User: The target is Rpo4, a DNA-directed RNA polymerase subunit from the TACK group: MMDLAERGPQNRRALTLAEVKALVFDRWSSSVESLTLDQRRLLIYLSKFTKVSDPKRAREAVEELMNRFKLKEEHAVMIVNILPEDEEELRAYLFKDYPLLSQQDYKEMLNLLKSLRE

The starting design is a 94-residue minibinder: GKLTIIVILLDANGNVLSTLEFDDFESLFEAIKEDPILSKAFKALLNDDDDDDDDDDDDLRLFIIVFDDDDDDDLVYVEPAIKGGNPPFVSVVN

Predicted starting complex, target first:
């Protein structure tokens, strides 16, 4: 069992917004006074739109979505970042790539996502 | 030095469609070539000679963050607001 196979083939990783926010805030915390306009816009965006703020909780949710519904990491991360509120919104994001997901699958996903809402 | 490159891809409503981390620009460029959605998003950013792309791609937007451990200057690109200041907004690079 090789760790490299779990990292994906193109040296890229899908991140939740909680993880991005943590990285950015940690990186720039000592330079808040000197941030550029674009850096401030990014911080404002991350503060406003990161719906699951704890990066450990967000990553656990991603892993549960992958394990229970066989979602690829990128799709699970997208769903946690967006946090859809109803089945029709959730289906709109997943239907093209996952046409075999059942109505029960969508209901179970929504219950998981509702538990993440803050 | 070690690079960390983060790309956030958004739709016109500000929903985050993709959030990816890369270790170097080569990996980013390979992903752009292989992923049609990334390719479309970067086409408007990387090409300033023609805005007559009639593709109806839902006005994709990009935030790009580069952390360079050898240099104190991090790079950030955030697509600016379209006129009027109304959120959500997309600035299409023409």
């Amino acid at each position: 069992m090789m760790d490299l196979a779990e990292r994906g083939p193109q040296n890229r990783r899908a991140l939740t917004l909680a993880e991005v926010k943590a990285l950015v805030f940690d990186r720039w915390s000592s330079s808040v006074e000197s941030l550029t306009l674009d850096q401030r816009r990014l911080l404002i965006y991350l503060s406003k739109f990161t719906k699951v703020s704890d990066p450990k909780r967000a990553r656990e949710a991603v892993e549960e979505l992958m394990n229970r519904f066989k979602l690829k990491e990128e799709h699970a991360v997208m769903i946690v970042n967006i946090l859809p509120e109803d089945e029709e919104e959730l289906r709109a994001y997943l239907f093209k790539d996952y046409p075999l997901l059942s109505q029960q699958d969508y209901k179970e996903m929504l219950n998981l996502l509702k538990s993440l809402r803050e | 030095g070690k690079l960390t490159i983060i790309v956030i891809l958004l739709d016109a409503n500000g929903n985050v469609l993709s959030t990816l981390e890369f270790d170097d620009f080569e990996s980013l460029f390979e992903a752009i070539k292989e992923d049609p959605i990334l390719s479309k998003a970067f086409k408007a950013l990387l090409n300033d000679d023609d805005d007559d792309d009639d593709d109806d791609d839902d006005d994709l937007r990009l935030f790009i963050i580069v952390f360079d451990d050898d240099d104190d200057d991090d790079l950030v690109y955030v697509e600016p607001a379209i006129k009027g200041g109304n959120p959500p907004f997309v600035s299409v690079v023409n």

What does the site look like?

Reply: The target offers a largely nonpolar helical surface, including L17, V20, L23, W28, L42 and Y45, bordered by R27 and D38. Beside it runs a loop from R12 to L15. The binder lays its strands against the helices and pairs its second strand with that loop. All structures and binding outcomes here are computed, not measured.

User: Does E21P give the binder better affinity than the starting design has?

Reply: No, predicted affinity is about equal. Binder E21 forms a salt bridge and backbone hydrogen bonding with target R13. Proline loses both but rests against target R12, R13 and L15, while binder D74 gains a backbone hydrogen bond to target Q39. The gains may offset the losses. The starting design remains the parent sequence, the best so far, on which mutations are made.

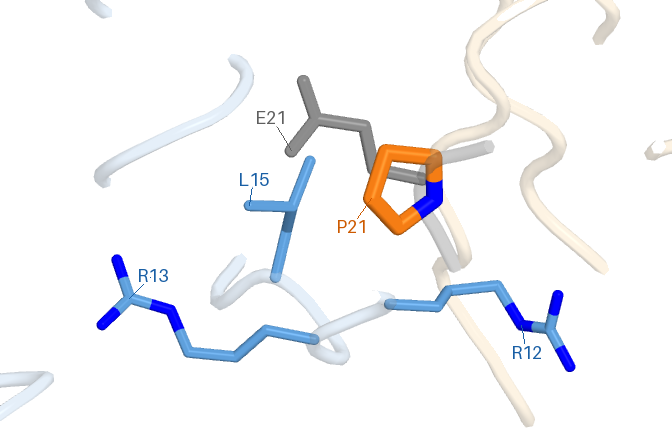
E21P beside target R12, R13 and L15, with the old side chain gray, the new one orange and the target's residues blue. Dashes in these pictures mark polar contacts in a single prediction; the discussion ignores those that don't recur across predictions.

User: What is the verdict on L20E: tighter, looser or the same?

Reply: Looser, as modelled. Binder L20 lies against target R12 and A14. Glutamate makes a salt bridge with R12 but comes close to the target's negative E74, and binder T19 loses its hydrogen bond to target N81. Repulsion and lost packing probably outweigh the new bridge, so leucine stays.

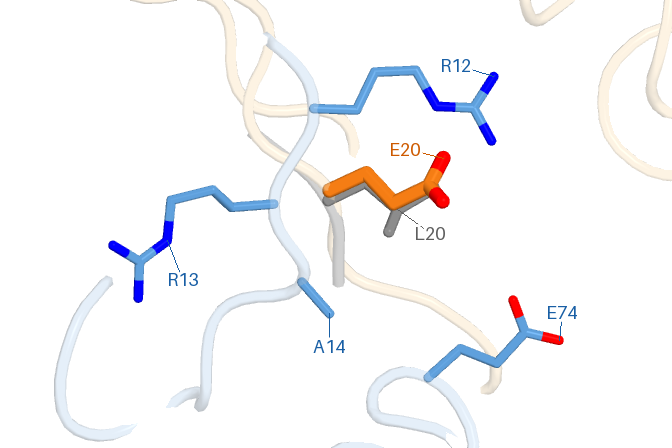
L20E with target R12, R13, A14 and E74.

User: How does S27A affect recognition of the target?

Reply: Predicted recognition looks essentially the same. Binder S27, in the first helix, only grazes target Q10 and N11, and alanine just brushes N11. There seems little to gain or lose, and the parent sequence stands.

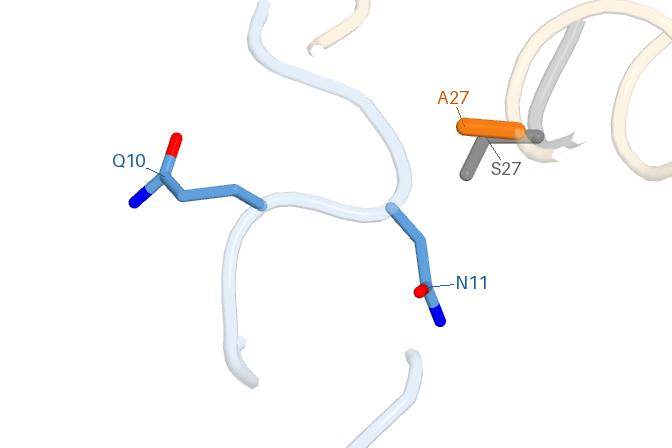
S27A near target Q10 and N11.

User: Would the F63S variant bind more weakly or more strongly than the parent sequence?

Reply: Much more weakly, most likely: the prediction yields no reliable complex. Binder F63, on the third strand, sits against target L42 and Y45. Serine's polar hydroxyl may suit these hydrophobic surroundings poorly or unsettle the strand, though without a pose the cause is uncertain. F63 is retained.

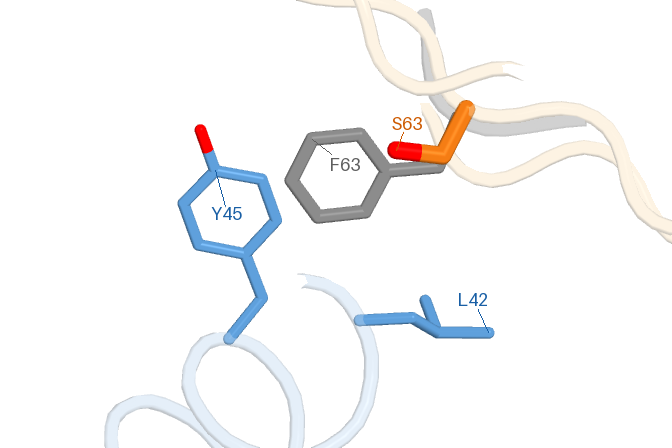
F63S with target L42 and Y45.

User: Does I6W+F67G+V76K improve affinity?

Reply: No, predicted affinity is far poorer, and the binder cannot be placed with confidence. In the parent sequence, I6 contacts target L15 and V20, F67 covers L23, V24, R27 and W28, and V76 meets W28, D38, Q39 and L42. Added bulk, a removed side chain and a buried charge could each do harm, and their effects cannot be separated. None is kept.

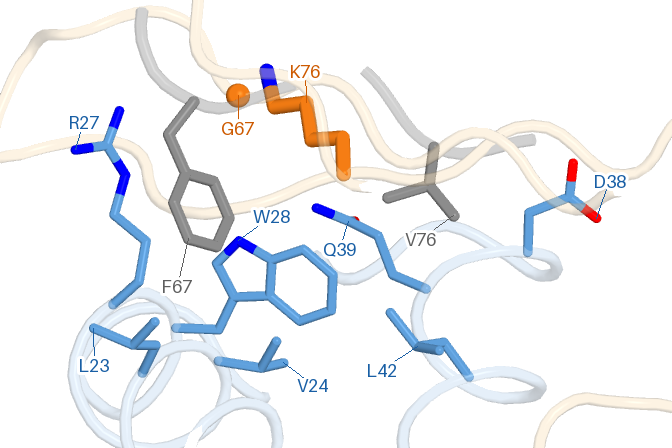
V76K and F67G, laid onto the earlier design's pose, with target L23, V24, R27, W28, D38, Q39 and L42.

User: Is F63Q+D74T+V78I tighter, looser or the same?

Reply: Far looser by prediction, with no dependable pose, so it is dropped. Glutamine puts a polar group where binder F63 meets target L42 and Y45. Threonine lacks the charge that lets binder D74 pair with target R27, alongside its hydrogen bond to W28. Isoleucine enlarges binder V78 next to target D38. Any of these could contribute.

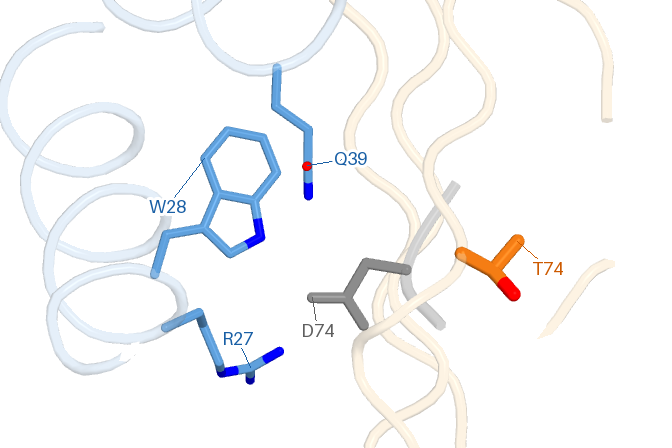
D74T with target R27, W28 and Q39.

User: What does D68E do to recognition?

Reply: Recognition is predicted to suffer. Either residue at this binder loop position hydrogen-bonds to target R27 through the backbone, but neighbouring D69 loses its salt bridge to R27. The longer side chain may shift the loop, even with its charge preserved. D68 stays.

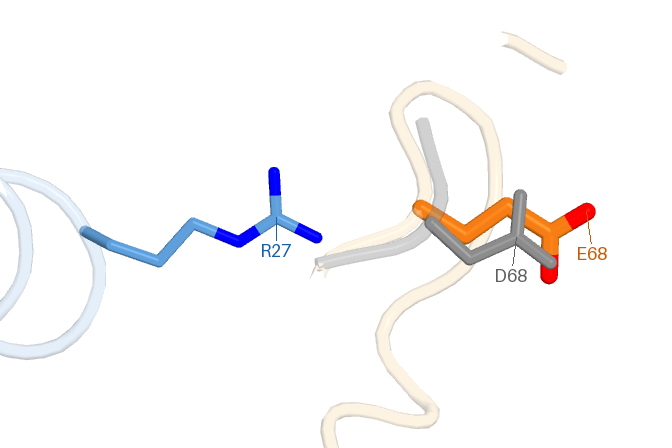
D68E beside target R27.

User: Would I65Y bind more weakly or more strongly?

Reply: Far more weakly, the model suggests, and no convincing complex emerges. Binder I65, on the third strand, nestles against target L42. Tyrosine's long ring and hydroxyl probably do not fit a space suited to a compact hydrocarbon. Isoleucine is retained.

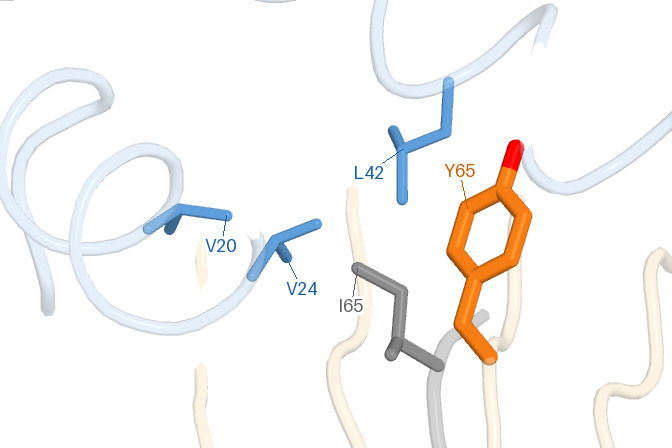
I65Y with target V20, V24 and L42.

User: Does D23Y+F67D+P80Q give better affinity than the parent sequence?

Reply: No, computed affinity is much poorer, with no trustworthy pose. Binder D23 gives up the charge that pairs with target R13, and P80 has only a glancing contact with target R41 to lose. F67D brings a carboxylate to the target's hydrophobic L23, V24 and W28, which is plausibly costly even with R27 nearby. No single mutation can be blamed, and all are discarded.

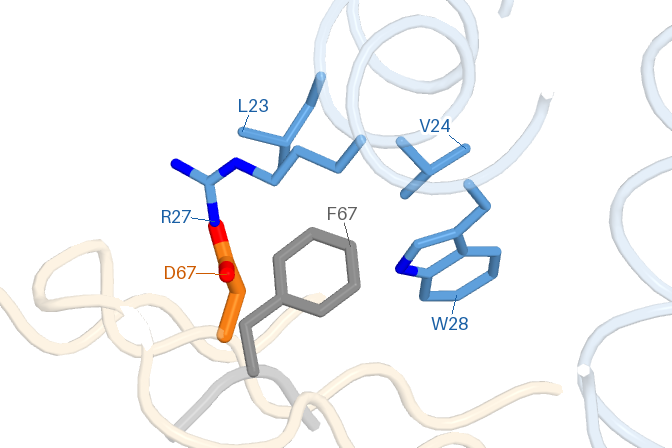
F67D with target L23, V24, R27 and W28.

User: And the verdict on F67N?

Reply: Much looser in the prediction, which finds no settled placement. This mutation alone replaces the binder's ring against target L23, V24, R27 and W28 with a small polar amide. That suggests the patch needs nonpolar cover. The parent sequence is unchanged.

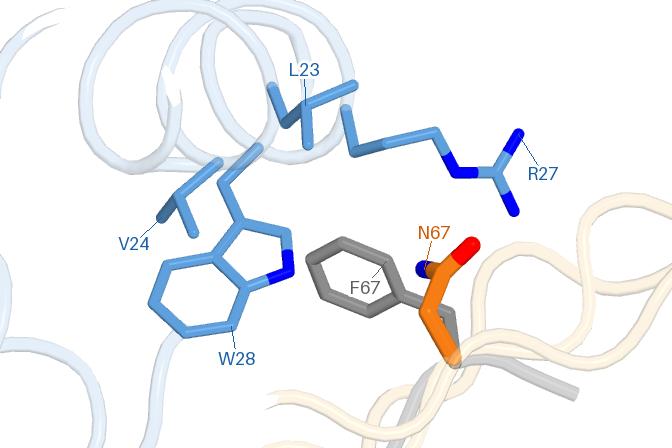
F67N with target L23, V24, R27 and W28.

User: How is recognition affected by D68K?

Reply: Modelled recognition suffers. The backbone hydrogen bond from binder position 68 to target R27 survives, so the contacts do not explain the drop. A positive charge near arginine may be unwelcome, but since glutamate also does worse, aspartate may simply suit this loop's shape. It stays.

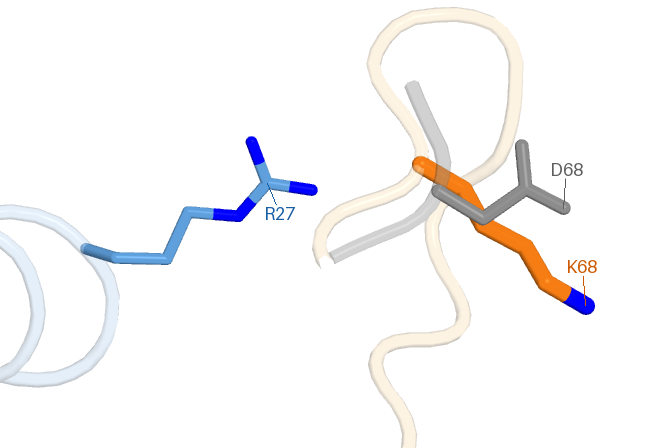
D68K beside target R27.

User: Would F67L bind more weakly or more strongly than the parent sequence?

Reply: More strongly, according to the prediction. Binder F67 reaches target L23, V24, R27 and W28, whereas leucine contacts just L23 and R27. A smaller side chain that is still hydrophobic may settle in more comfortably, although the contacts alone do not show why. The F67L variant becomes the parent sequence.

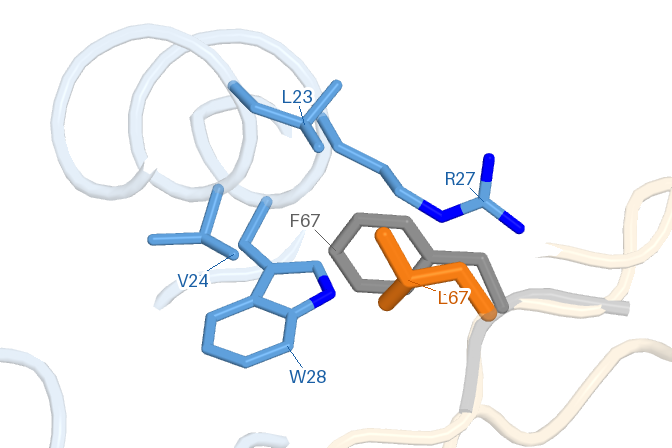
F67L with target L23, V24, R27 and W28.

User: Does E30R improve affinity?

Reply: No, expected affinity is about equal. Binder E30, in the first helix, has no consistent contact with the target, and arginine only skims target N11. The charge reversal seems too peripheral to matter and is not carried forward.

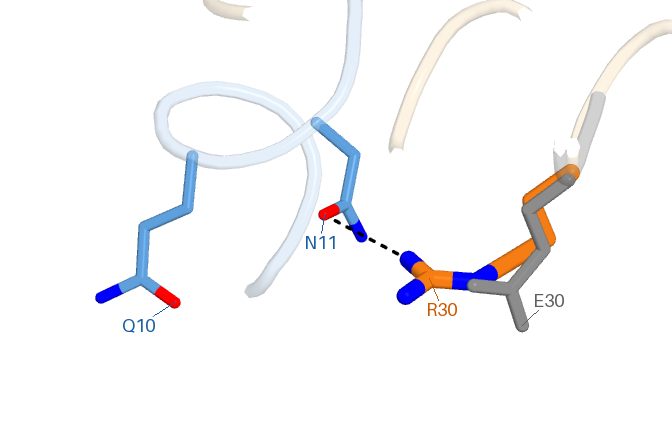
E30R near target Q10 and N11.

User: Tighter, looser or the same for I8T+F22Y+Y77H?

Reply: Far looser, as computed, with no credible pose. Binder I8 lightly touches target L17, V20 and L42, F22 leans on target R12, and Y77 grazes target D38. These modest contacts hardly explain so large a loss. All three mutations lie on strands, so they may disturb the binder's own sheet. They are dropped.

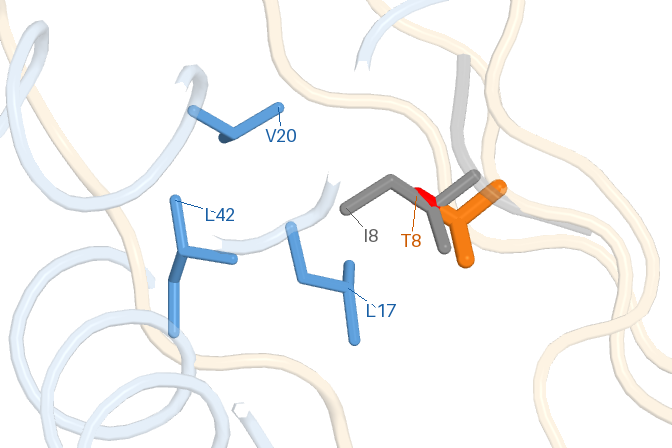
I8T, laid onto the earlier design's pose, with target L17, V20 and L42.

User: What happens to recognition with V16L+L67Q+G85Y?

Reply: Predicted recognition suffers badly, and the complex no longer forms reliably. Binder V16 sits against target L17 and N81, L67 against target L23 and R27, and G85 makes no lasting contact. Glutamine at 67 is a suspect, given the asparagine result, but the bulkier residues at 16 and 85 could also matter. None is adopted.

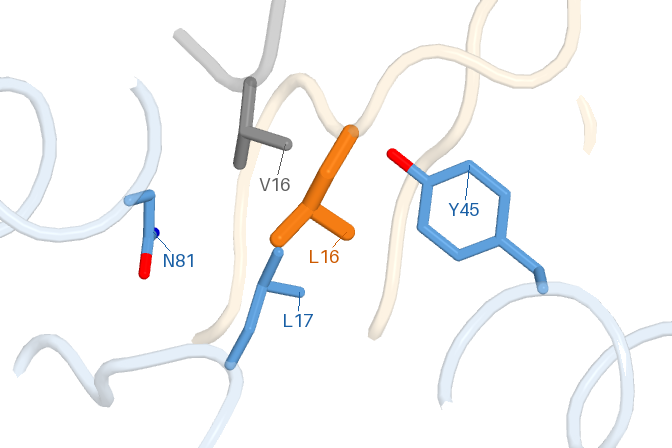
V16L with target L17, Y45 and N81.

User: Would F63K+L67A+D74V bind more weakly or more strongly?

Reply: Much more weakly, most likely, as no firm pose is predicted. Lysine brings a charge toward target L42 and Y45, alanine shortens the binder's reach toward target L23 and R27, and valine cannot make D74's salt bridge to R27 or its hydrogen bond to W28. Their shares of the loss are unknown, and the parent sequence holds.

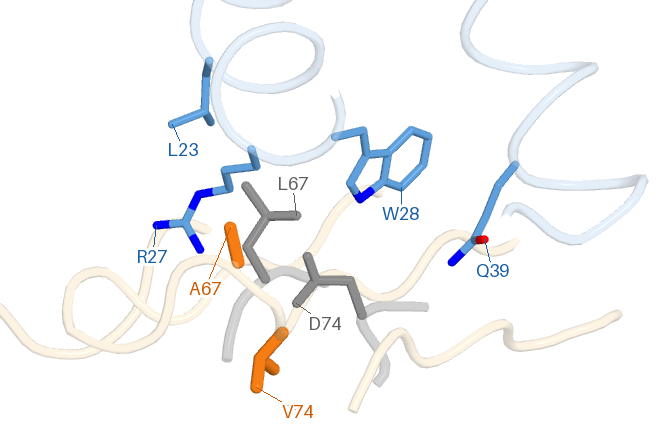
D74V and L67A with target L23, R27, W28 and Q39.

User: Does V16P give better affinity?

Reply: Yes, predicted affinity is better. In the binder loop before the second strand, proline keeps valine's contacts with target L17 and N81 and also reaches I82, while binder L20 loses touch with target R12. The ring may fit more snugly and hold the loop in a useful shape. V16P joins F67L in the parent sequence.

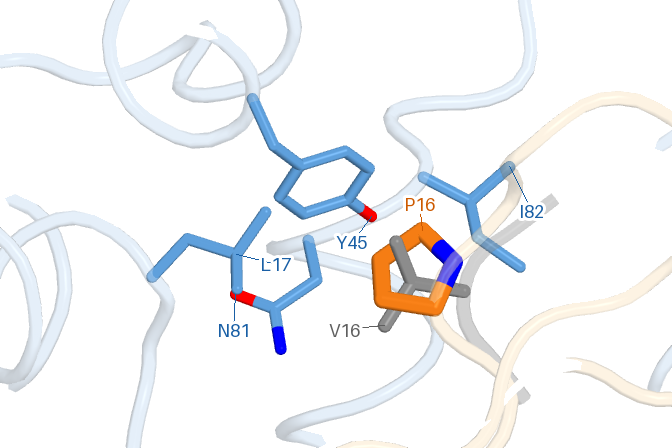
V16P with target L17, Y45, N81 and I82.

User: What is the verdict on L10I+F63A+D69P?

Reply: Tighter, as modelled, and all three are carried forward. Binder I10 keeps leucine's contact with target Y45. A63 gives up the ring's contacts with target L42 and Y45, and P69 merely brushes target R27 where aspartate forms a salt bridge.

Elsewhere, binder D23 regains a salt bridge to target R13, though K2 comes near that same positive charge. Binder L20 shifts from target A14 to R12, and D74 and V78 lose packing against target W28 and D38, respectively. The contacts do not clearly explain the gain, and no one mutation can take credit. Still, position 63 evidently needs no ring in this setting. Alanine may be tolerated where serine is not because it is nonpolar, or because of the other mutations.

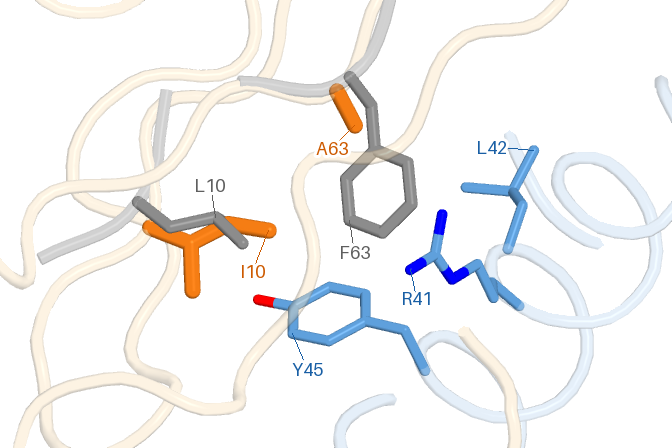
F63A and L10I with target R41, L42 and Y45.

User: Which design is best overall?

Reply: The one carrying L10I+V16P+F63A+F67L+D69P. It is predicted to bind far better than the starting design, with a confidently modelled interface.

Its sequence is: GKLTIIVILIDANGNPLSTLEFDDFESLFEAIKEDPILSKAFKALLNDDDDDDDDDDDDLRLAIIVLDPDDDDDLVYVEPAIKGGNPPFVSVVN

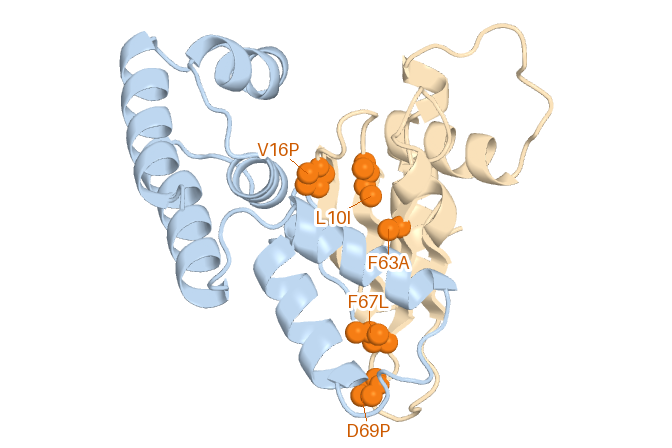
The whole final complex, with the target pale blue, the binder pale orange and the side chains that differ from the start as orange spheres.

User: So what does this target want from a binder?

Reply: The predictions favor moderately sized hydrophobic side chains against its helices: leucine at binder position 67 for target L23 and R27, isoleucine at 65 for L42, and proline at 16 for L17 and N81. Binder I6, I10, V76 and V78 extend that surface, though none is tested alone. Position 63 can be as small as alanine, at least alongside I10 and P69.

Around that core, the favored design pairs binder T19 and E21 with the backbone of target L15 and R13, although proline at 21 does about as well. Binder E21 and D23 meet target R13, D35 meets R12, and D74 engages R27 and W28. Aspartate is preferred at 68 and leucine at 20, while the mutations at binder positions 27 and 30 matter little.

The predictions argue against polar or very small residues at 67, polar ones at 63, tyrosine at 65, and glutamate or lysine at 68, though some of that evidence comes from combined mutations. They also discourage glutamate at 20, where a salt bridge to target R12 brings the binder's negative charge close to target E74.